Nanobody substitutions against a Corynebacterium IrrE-like protein

The target is an IrrE N-terminal-like domain-containing protein from Corynebacterium.

Target sequence: MMDPDALAEALGVILAEHTGGEKGRYYGGRHISLRRGLGPVNRRCALAHELGHLISGHDPTAAGWIRARQERQADEFAARLLISPIEYALAEQLHGPSLSAIAHELGVTVHLATTWQSLYERQSA

Starting nanobody, numbered sequentially along the chain: QLQLVESGGGLVQAGGSMRLSCAASRNVFLDSVGWHRQAPGKQRELVAKIRVVETSYADSVKGRFTISRDNTKNTVYLQMNSLKVEDTAVYYCAALSFVTLRSYWGQGTQVTVSS

Here is the predicted structure of the unmutated complex.
């Protein structure tokens, strides 16, 4: 598992906090904020997601269909960052096909575990 | 498509040093790039890997080998110090692509450590 804080540091991210609302925000450039009080798993996944926006160069003012595409791309980035094929396969061997059990083992949200599974299936075809 | 080309192998005396290079056909900063080795009659084993700033090493090489990357040259290095005869193997560069989730392998370079 890649540590998203290490990537943020390497990229010179300016990291702040906010209260309420979404778990993370990307403001453009190198500016990211995370909601105060996130648990470790939610924080890790939120930071990875916002790094996806940063690395992809997404426009933070985008709306509608463009915003929806950006969100999907950021989720895919986070899944690729936090989950490796070997770690996923081992978790699946231990827990069977239960995505919630796999996500718990991997220390990610079920949403990202699902995202990763979809990516891997498409790449394996 | 990702192509990896190893270089720097050869013959070296025990206690010596050698540096292997793995030239990638593109930037591999987000990819997991590693060195594997296979000695005659043995299974291939992971020696070292790097992704972004995170590195890991096999116990048998810790403190002696260092993996590093030069992103301006798309090249990953394995610095091997205090070489032992048991380090003799074919060394392969391999990468797990961040985008495709597929593995790509180089052709290998022979390292022979003589006593």
């Amino acid at each position: 598992m890649m540590d998203p804080d290490a990537l943020a540091e390497a990229l010179g991210v300016i990291l702040a906090e906010h209260t309420g609302g979404e778990k993370g925000r990307y403001y453009g450039g190198r500016h990211i904020s995370l909601r105060r009080g996130l648990g470790p798993v939610n924080r890790r996944c939120a930071l990875a997601h916002e790094l996806g926006h940063l690395i992809s160069g997404h426009d933070p003012t985008a709306a509608g269909w463009i915003r929806a595409r950006q969100e999907r791309q950021a989720d895919e980035f986070a899944a690729r960052l936090l989950i490796s094929p070997i770690e996923y396969a081992l978790a699946e061997q231990l827990h069977g096909p239960s995505l919630s059990a796999i996500a718990h083992e991997l220390g990610v949200t079920v949403h990202l575990a699902t995202t990763w599974q979809s990516l891997y299936e498409r790449q394996s075809a | 498509q990702l192509q990896l080309v190893e270089s720097g192998g050869g013959l070296v005396q025990a206690g010596g040093s050698m540096r292997l290079s793995c030239a990638a056909s593109r930037n591999v900063f987000l990819d997991s790039v590693g060195w594997h080795r296979q000695a005659p009659g043995k299974q291939r084993e992971l020696v070292a890997k790097i992704r972004v700033v995170e590195t890991s090493y096999a116990d048998s090489v810790k403190g002696r080998f260092t993996i590093s990357r030069d992103n301006t040259k798309n090249t990953v290095y394995l610095q091997m110090n205090s070489l032992k005869v048991e380090d003799t193997a074919v060394y392969y560069c391999a990468a797990l692509s961040f985008v495709t989730l597929r593995s790509y392998w180089g052709q290998g370079t022979q390292v022979t450590v003589s006593s």

All structures and binding outcomes here are predictions from modeled complexes of target and binder, not measurements.

Trial 1. What happens when the starting binder takes L30F in CDR1 and R51L in CDR2?

Prediction: A loss, so the starting design stays. Binder L30 rests against target L7, while R51 lies against target M2 and L81 and hydrogen-bonds to the backbone of R80 and L81. The variant cannot be placed reliably. A leucine side chain cannot make those bonds, a plausible cost, though L30F may also contribute.

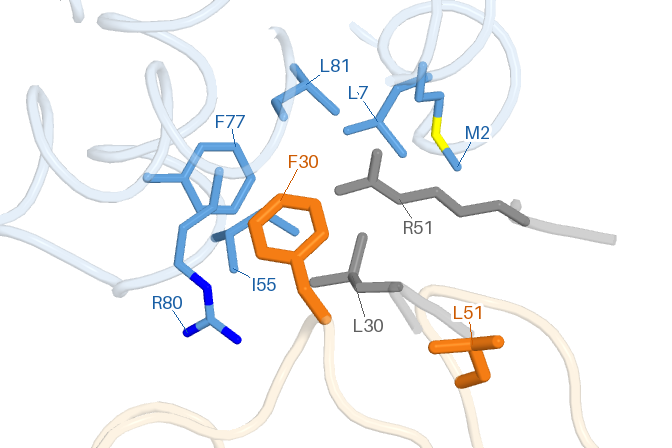
L30F and R51L near target M2, L7, R80 and L81, with old side chains gray, new ones orange and target residues blue. In every panel, a dashed line is a polar contact in that particular model; the description keeps to bonds found in a majority of the models.

Trial 2. How does the binder fare with R51G and E54D, both in CDR2?

Prediction: The effect is negative. Glycine removes the side chain that reaches the target backbone at R80 and L81. Aspartate shortens binder E54, which touches target M2 and hydrogen-bonds to the D3 backbone. The new binding geometry is uncertain, and either substitution could be responsible.

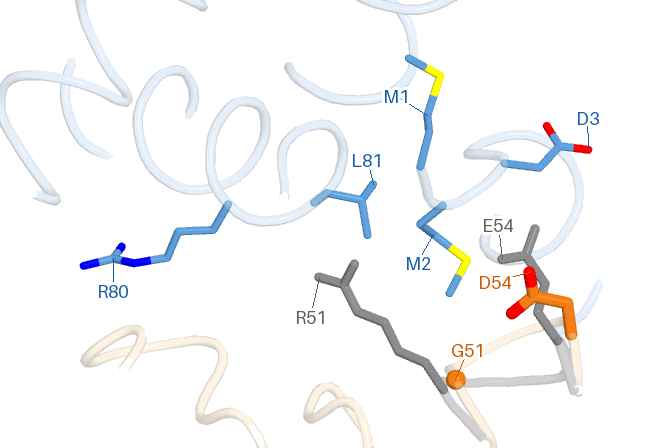
R51G and E54D overlaid on the earlier pose, beside target M2, D3, R80 and L81.

Trial 3. What does V52F do in CDR2?

Prediction: The variant is inferior by the score. Binder V52 nestles against the hydrophobic M2 and L7 of the target. Phenylalanine is also hydrophobic but yields no dependable complex, suggesting that its ring is too bulky here.

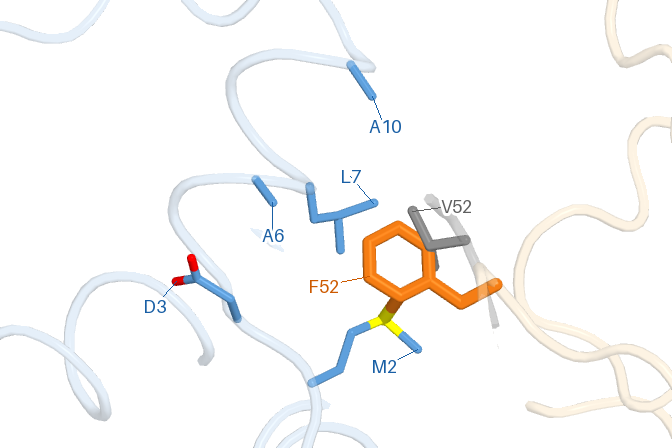
V52F near target M2, A6 and L7.

Trial 4. What about E54V in the same loop?

Prediction: A gain, making this the best design so far. Valine gives up the hydrogen bond to the backbone of target D3 but keeps contact with M2. A small nonpolar side chain probably suits a site between a methionine and an aspartate better than a negatively charged one.

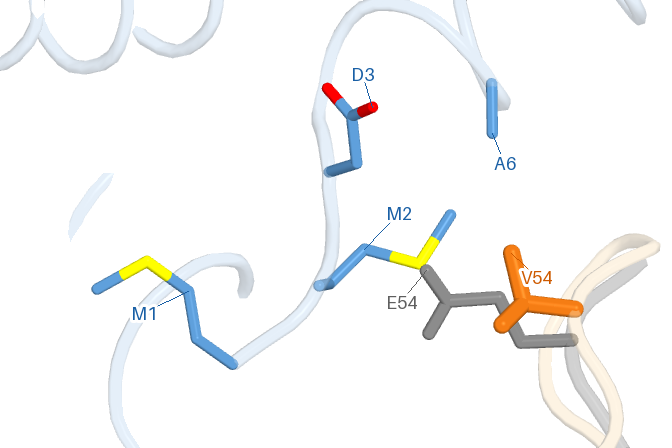
E54V beside target M2, D3 and A6.

Trial 5. With V54 carried forward, what comes of V99L in CDR3?

Prediction: Essentially no change, and the substitution is not kept. Valine and leucine both hydrogen-bond to target R80 through the binder's backbone, which may explain why the side chain matters little.

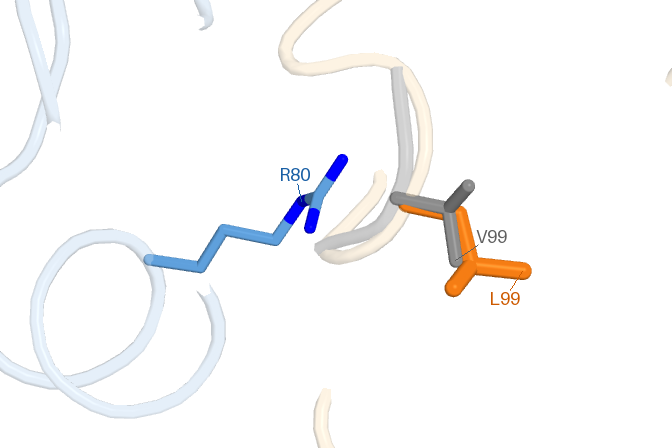
V99L beside target R80.

Trial 6. What is the effect of F29L in CDR1 with L101M in CDR3?

Prediction: Strongly negative. In the best design so far, binder F29 only grazes target L7 and A10, whereas L101 sits against the aromatic W116 and Y120 of the target. The variant's placement is unresolved. Flexible methionine may fit those rings less snugly than leucine, but its effect cannot be separated from that of F29L.

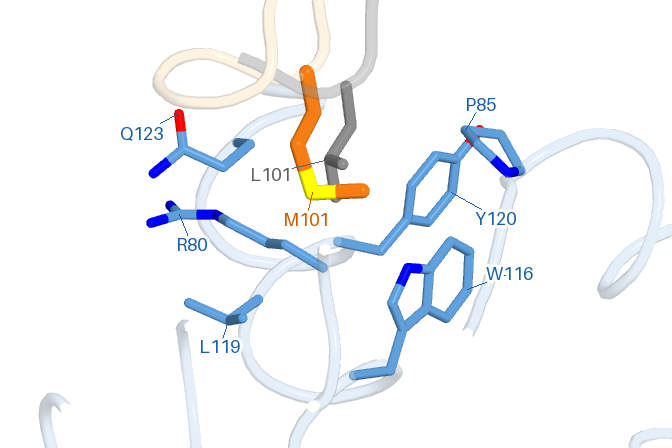
L101M near target W116, L119 and Y120.

Trial 7. How do S32V in CDR1 and V52G in CDR2 perform together?

Prediction: They bring a large loss. Binder S32 has no lasting target contact, while V52 meets target M2 and L7. No convincing complex emerges for the variant. Glycine removes a hydrophobic side chain and may loosen the loop. Together with V52F, this hints that position 52 needs moderate size, although S32V could share the blame.

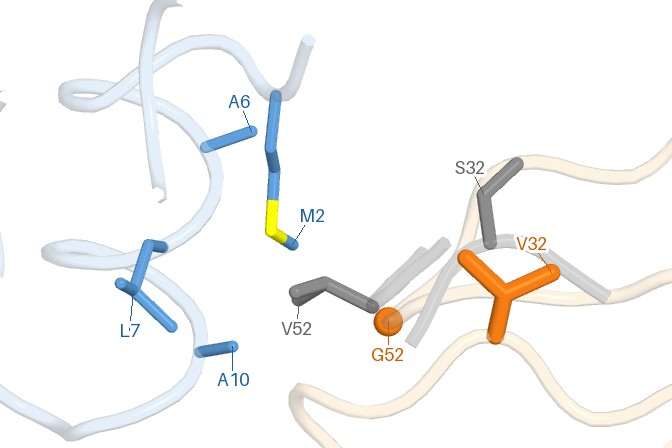
V52G and S32V with target M2, A6, L7 and A10.

Trial 8. What follows from S32D in CDR1 and T100S in CDR3?

Prediction: The pair is superior by the score, and both join V54 in the best design so far. The contacts do not explain why. Binder position 32 makes no consistent target contact before or after, and position 100 only brushes target Q123 with either side chain. Neither substitution can be credited alone.

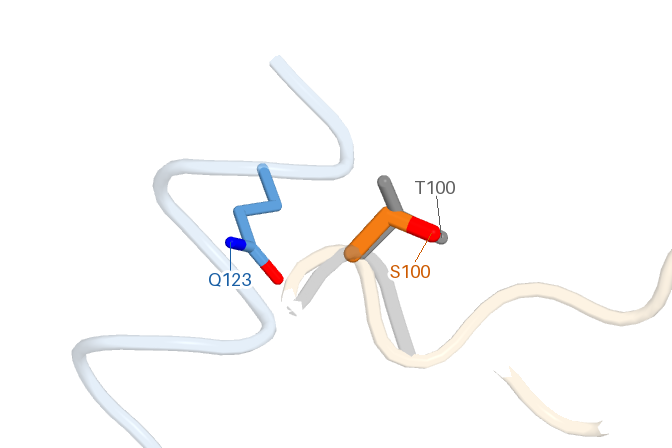
T100S beside target Q123.

Trial 9. What if V54E in CDR2 is combined with V99L in CDR3?

Prediction: The result is far inferior by the score. Binder V54 lightly touches target M2 and A6. Glutamate lies against M2 and regains the hydrogen bond to the D3 backbone, but brings its negative charge close to that of D3. Binder position 99 keeps its backbone bonds to target R80 and Q123, so repulsion at position 54 is the likelier cause.

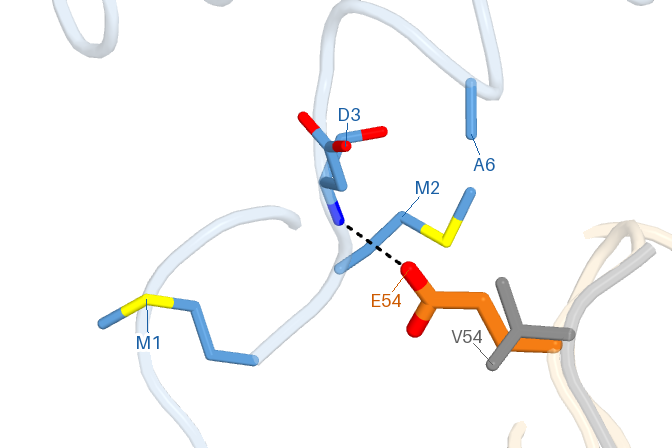
V54E beside target M2, D3 and A6.

Trial 10. How does the design respond to L96G and S100T in CDR3?

Prediction: With a loss. Binder L96 rests on target P85, whereas glycine only skims P85 and I86. Position 100 still brushes target Q123. Elsewhere, binder D32 now touches and hydrogen-bonds to target S84 while nearing the like-charged E87, and binder F29 and V52 lose contact with target L7. That lost packing may outweigh the new bond, but neither substitution is tested alone.

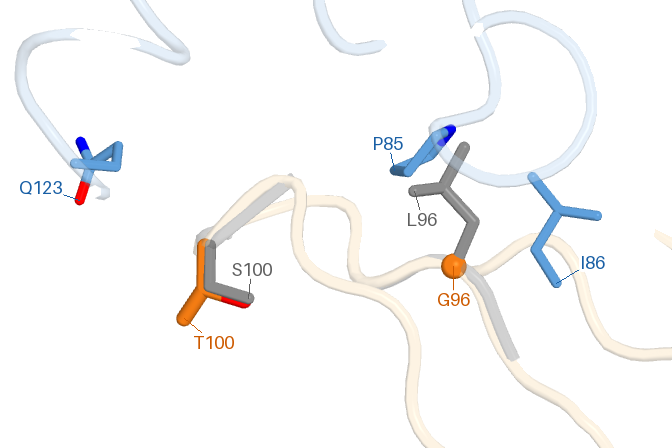
L96G and S100T near target P85, I86 and Q123, with the old binder overlaid on the new pose.

Trial 11. What do F29W in CDR1 and R102S in CDR3 bring?

Prediction: A large loss. Binder F29 lies against target L7, and R102 hydrogen-bonds to the backbone of target Q123. Where the variant sits is unclear. Tryptophan could crowd L7, serine is probably too short to reach Q123, and either or both may matter.

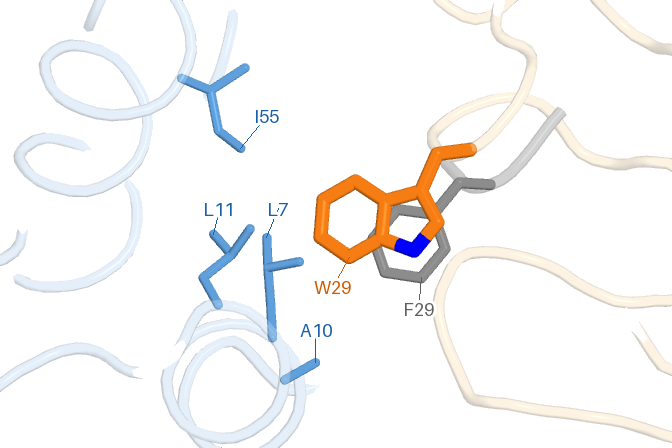
F29W near target L7, A10, L11 and I55.

Trial 12. What does V54E do on its own?

Prediction: Its effect is strongly negative. Valine's light contact with target M2 and A6 again gives way to a glutamate that presses on M2 and bonds to the D3 backbone, close to D3's charge. This substitution is enough to account for trial 9. The likely lesson is that an added hydrogen bond need not repay the cost of bringing two acids together.

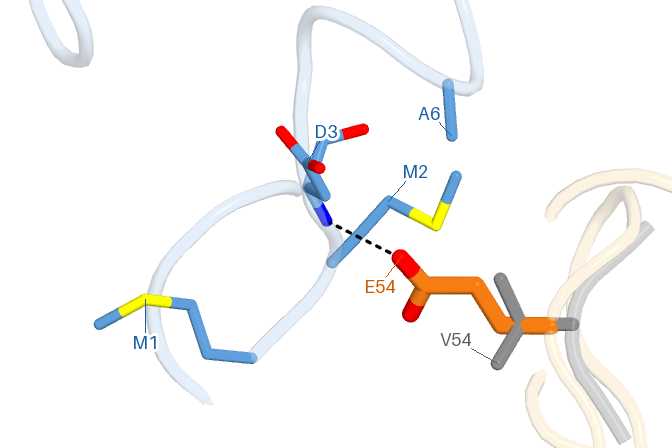
V54E with target M1, M2, D3 and A6.

Trial 13. How does V54I compare with the best design so far?

Prediction: It is inferior by the score. Isoleucine makes the same glancing contact with target M2 and A6 as valine, so the contacts offer no explanation. Being nonpolar is apparently not enough, and size or shape may count too.

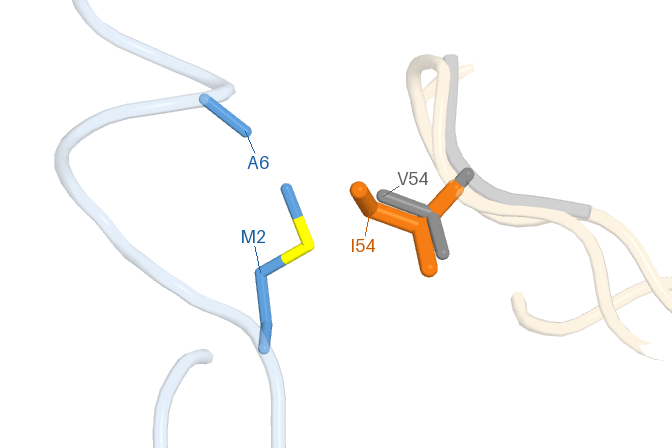
V54I beside target M2 and A6.

Trial 14. What happens with F98W in CDR3?

Prediction: A loss. Binder F98 fits against target F77, R80 and L81, and its backbone hydrogen-bonds to R80. Tryptophan merely grazes target M1, R80 and P85, and the binder shifts. Its L30 and V52 leave target L7, and R51 loses its bond to the target L81 backbone. Binder F29 picks up target I55 and F77, but binder R26 approaches the positively charged target R80. The larger ring seems not to fit, displacing contacts well beyond its own loop.

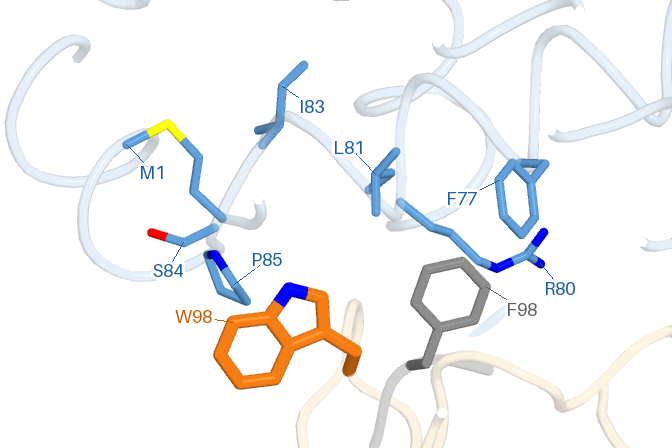
F98W among target F77, R80, L81 and P85.

Trial 15. What comes of pairing L96G with V99L in CDR3?

Prediction: The effect is positive, and both enter the best design so far. G96 trades leucine's packing against target P85 for faint contact with S84, P85 and I86, while L99 keeps the backbone bonds to target R80 and Q123. As in trial 10, binder D32 gains contact and a hydrogen bond with target S84, near E87, and binder F29 leaves target L7. This time, binder V52 stays on L7. Removing the leucine at 96 may let D32 approach the target, but the opposite outcomes suggest that any benefit depends on the residues at 99 and 100.

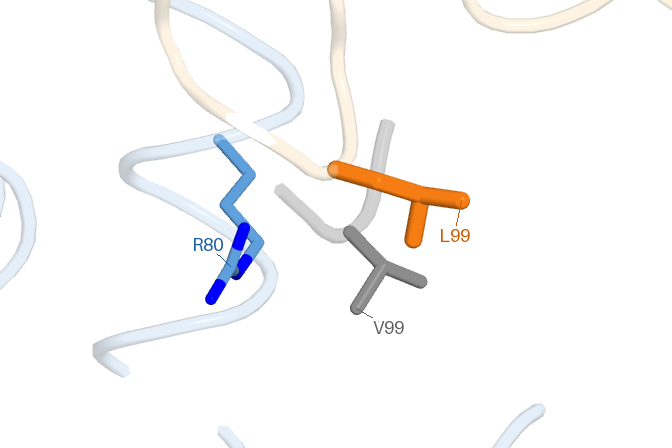
V99L next to target R80.

Trial 16. What is the result of D32T in CDR1 with L101H in CDR3?

Prediction: The variant is far inferior by the score. Binder D32 bonds to target S84, and L101 lies against target W116, L119 and Y120. The new complex cannot be modeled with confidence. The more polar histidine probably suits that hydrophobic patch poorly, and threonine may forfeit the S84 bond even as it removes a charge near target E87. Their separate effects are unknown.

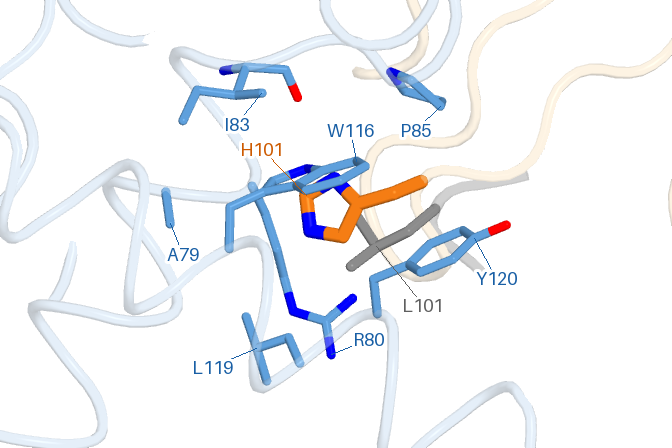
L101H overlaid on the earlier pose, near target W116, L119 and Y120.

Trial 17. How do R51F and V53W fare in CDR2?

Prediction: They give a large loss and are not kept. Binder F51 touches target M1 and M2 but lacks arginine's contact with L81 and its bonds to the R80 and L81 backbone. At binder position 53, contact moves from target A6 to M2 and A10. The missing bonds are a plausible cause, consistent with trials 1 and 2, although R51 is never changed alone.

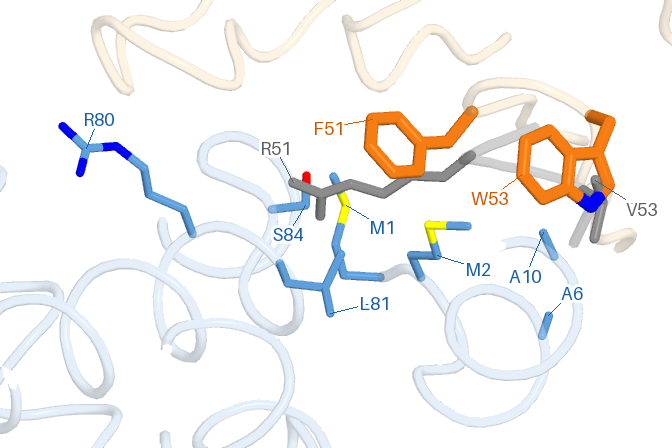
R51F and V53W near target M2, A6, A10, R80 and L81.

The best design overall comes from trial 15 and carries S32D, E54V, L96G, V99L and T100S. It is far superior to the start by the score, and its interface is predicted with moderate confidence.

Final sequence: QLQLVESGGGLVQAGGSMRLSCAASRNVFLDDVGWHRQAPGKQRELVAKIRVVVTSYADSVKGRFTISRDNTKNTVYLQMNSLKVEDTAVYYCAAGSFLSLRSYWGQGTQVTVSS

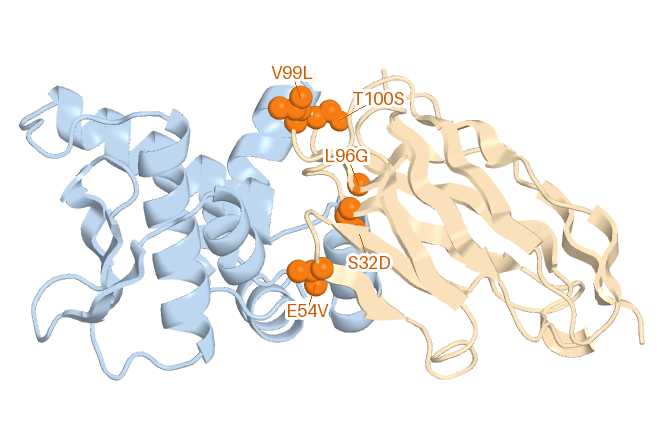
The whole final complex, with the target pale blue, the binder pale orange and side chains that differ from the start as orange spheres.

What does this target want from a binder?

In CDR2, the predictions favor an arginine at 51 to bond with the target backbone at R80 and L81, followed by compact hydrophobic residues: V52 against target M2 and L7, V53 against A6, and valine at 54. In CDR3, they favor phenylalanine at 98 against target F77, R80 and L81, and leucine at 101 against W116, L119 and Y120. The binder backbone at 98 and 99 supplies hydrogen bonds to target R80, with 99 also reaching Q123.

Polar side chains complete the modeled interface. Binder D32 bonds to target S84, an arrangement seen with glycine at 96 and favored alongside L99 and S100. Binder K49 forms a salt bridge with target E87, and binder R102 lies against target Y120 and bonds to S124.

The single substitutions argue against glutamate at 54, near target D3, and against extra bulk at 52, 54 or 98. The paired ones suggest, less directly, avoiding glycine at 52 and leaving R51, L101 and R102 in place.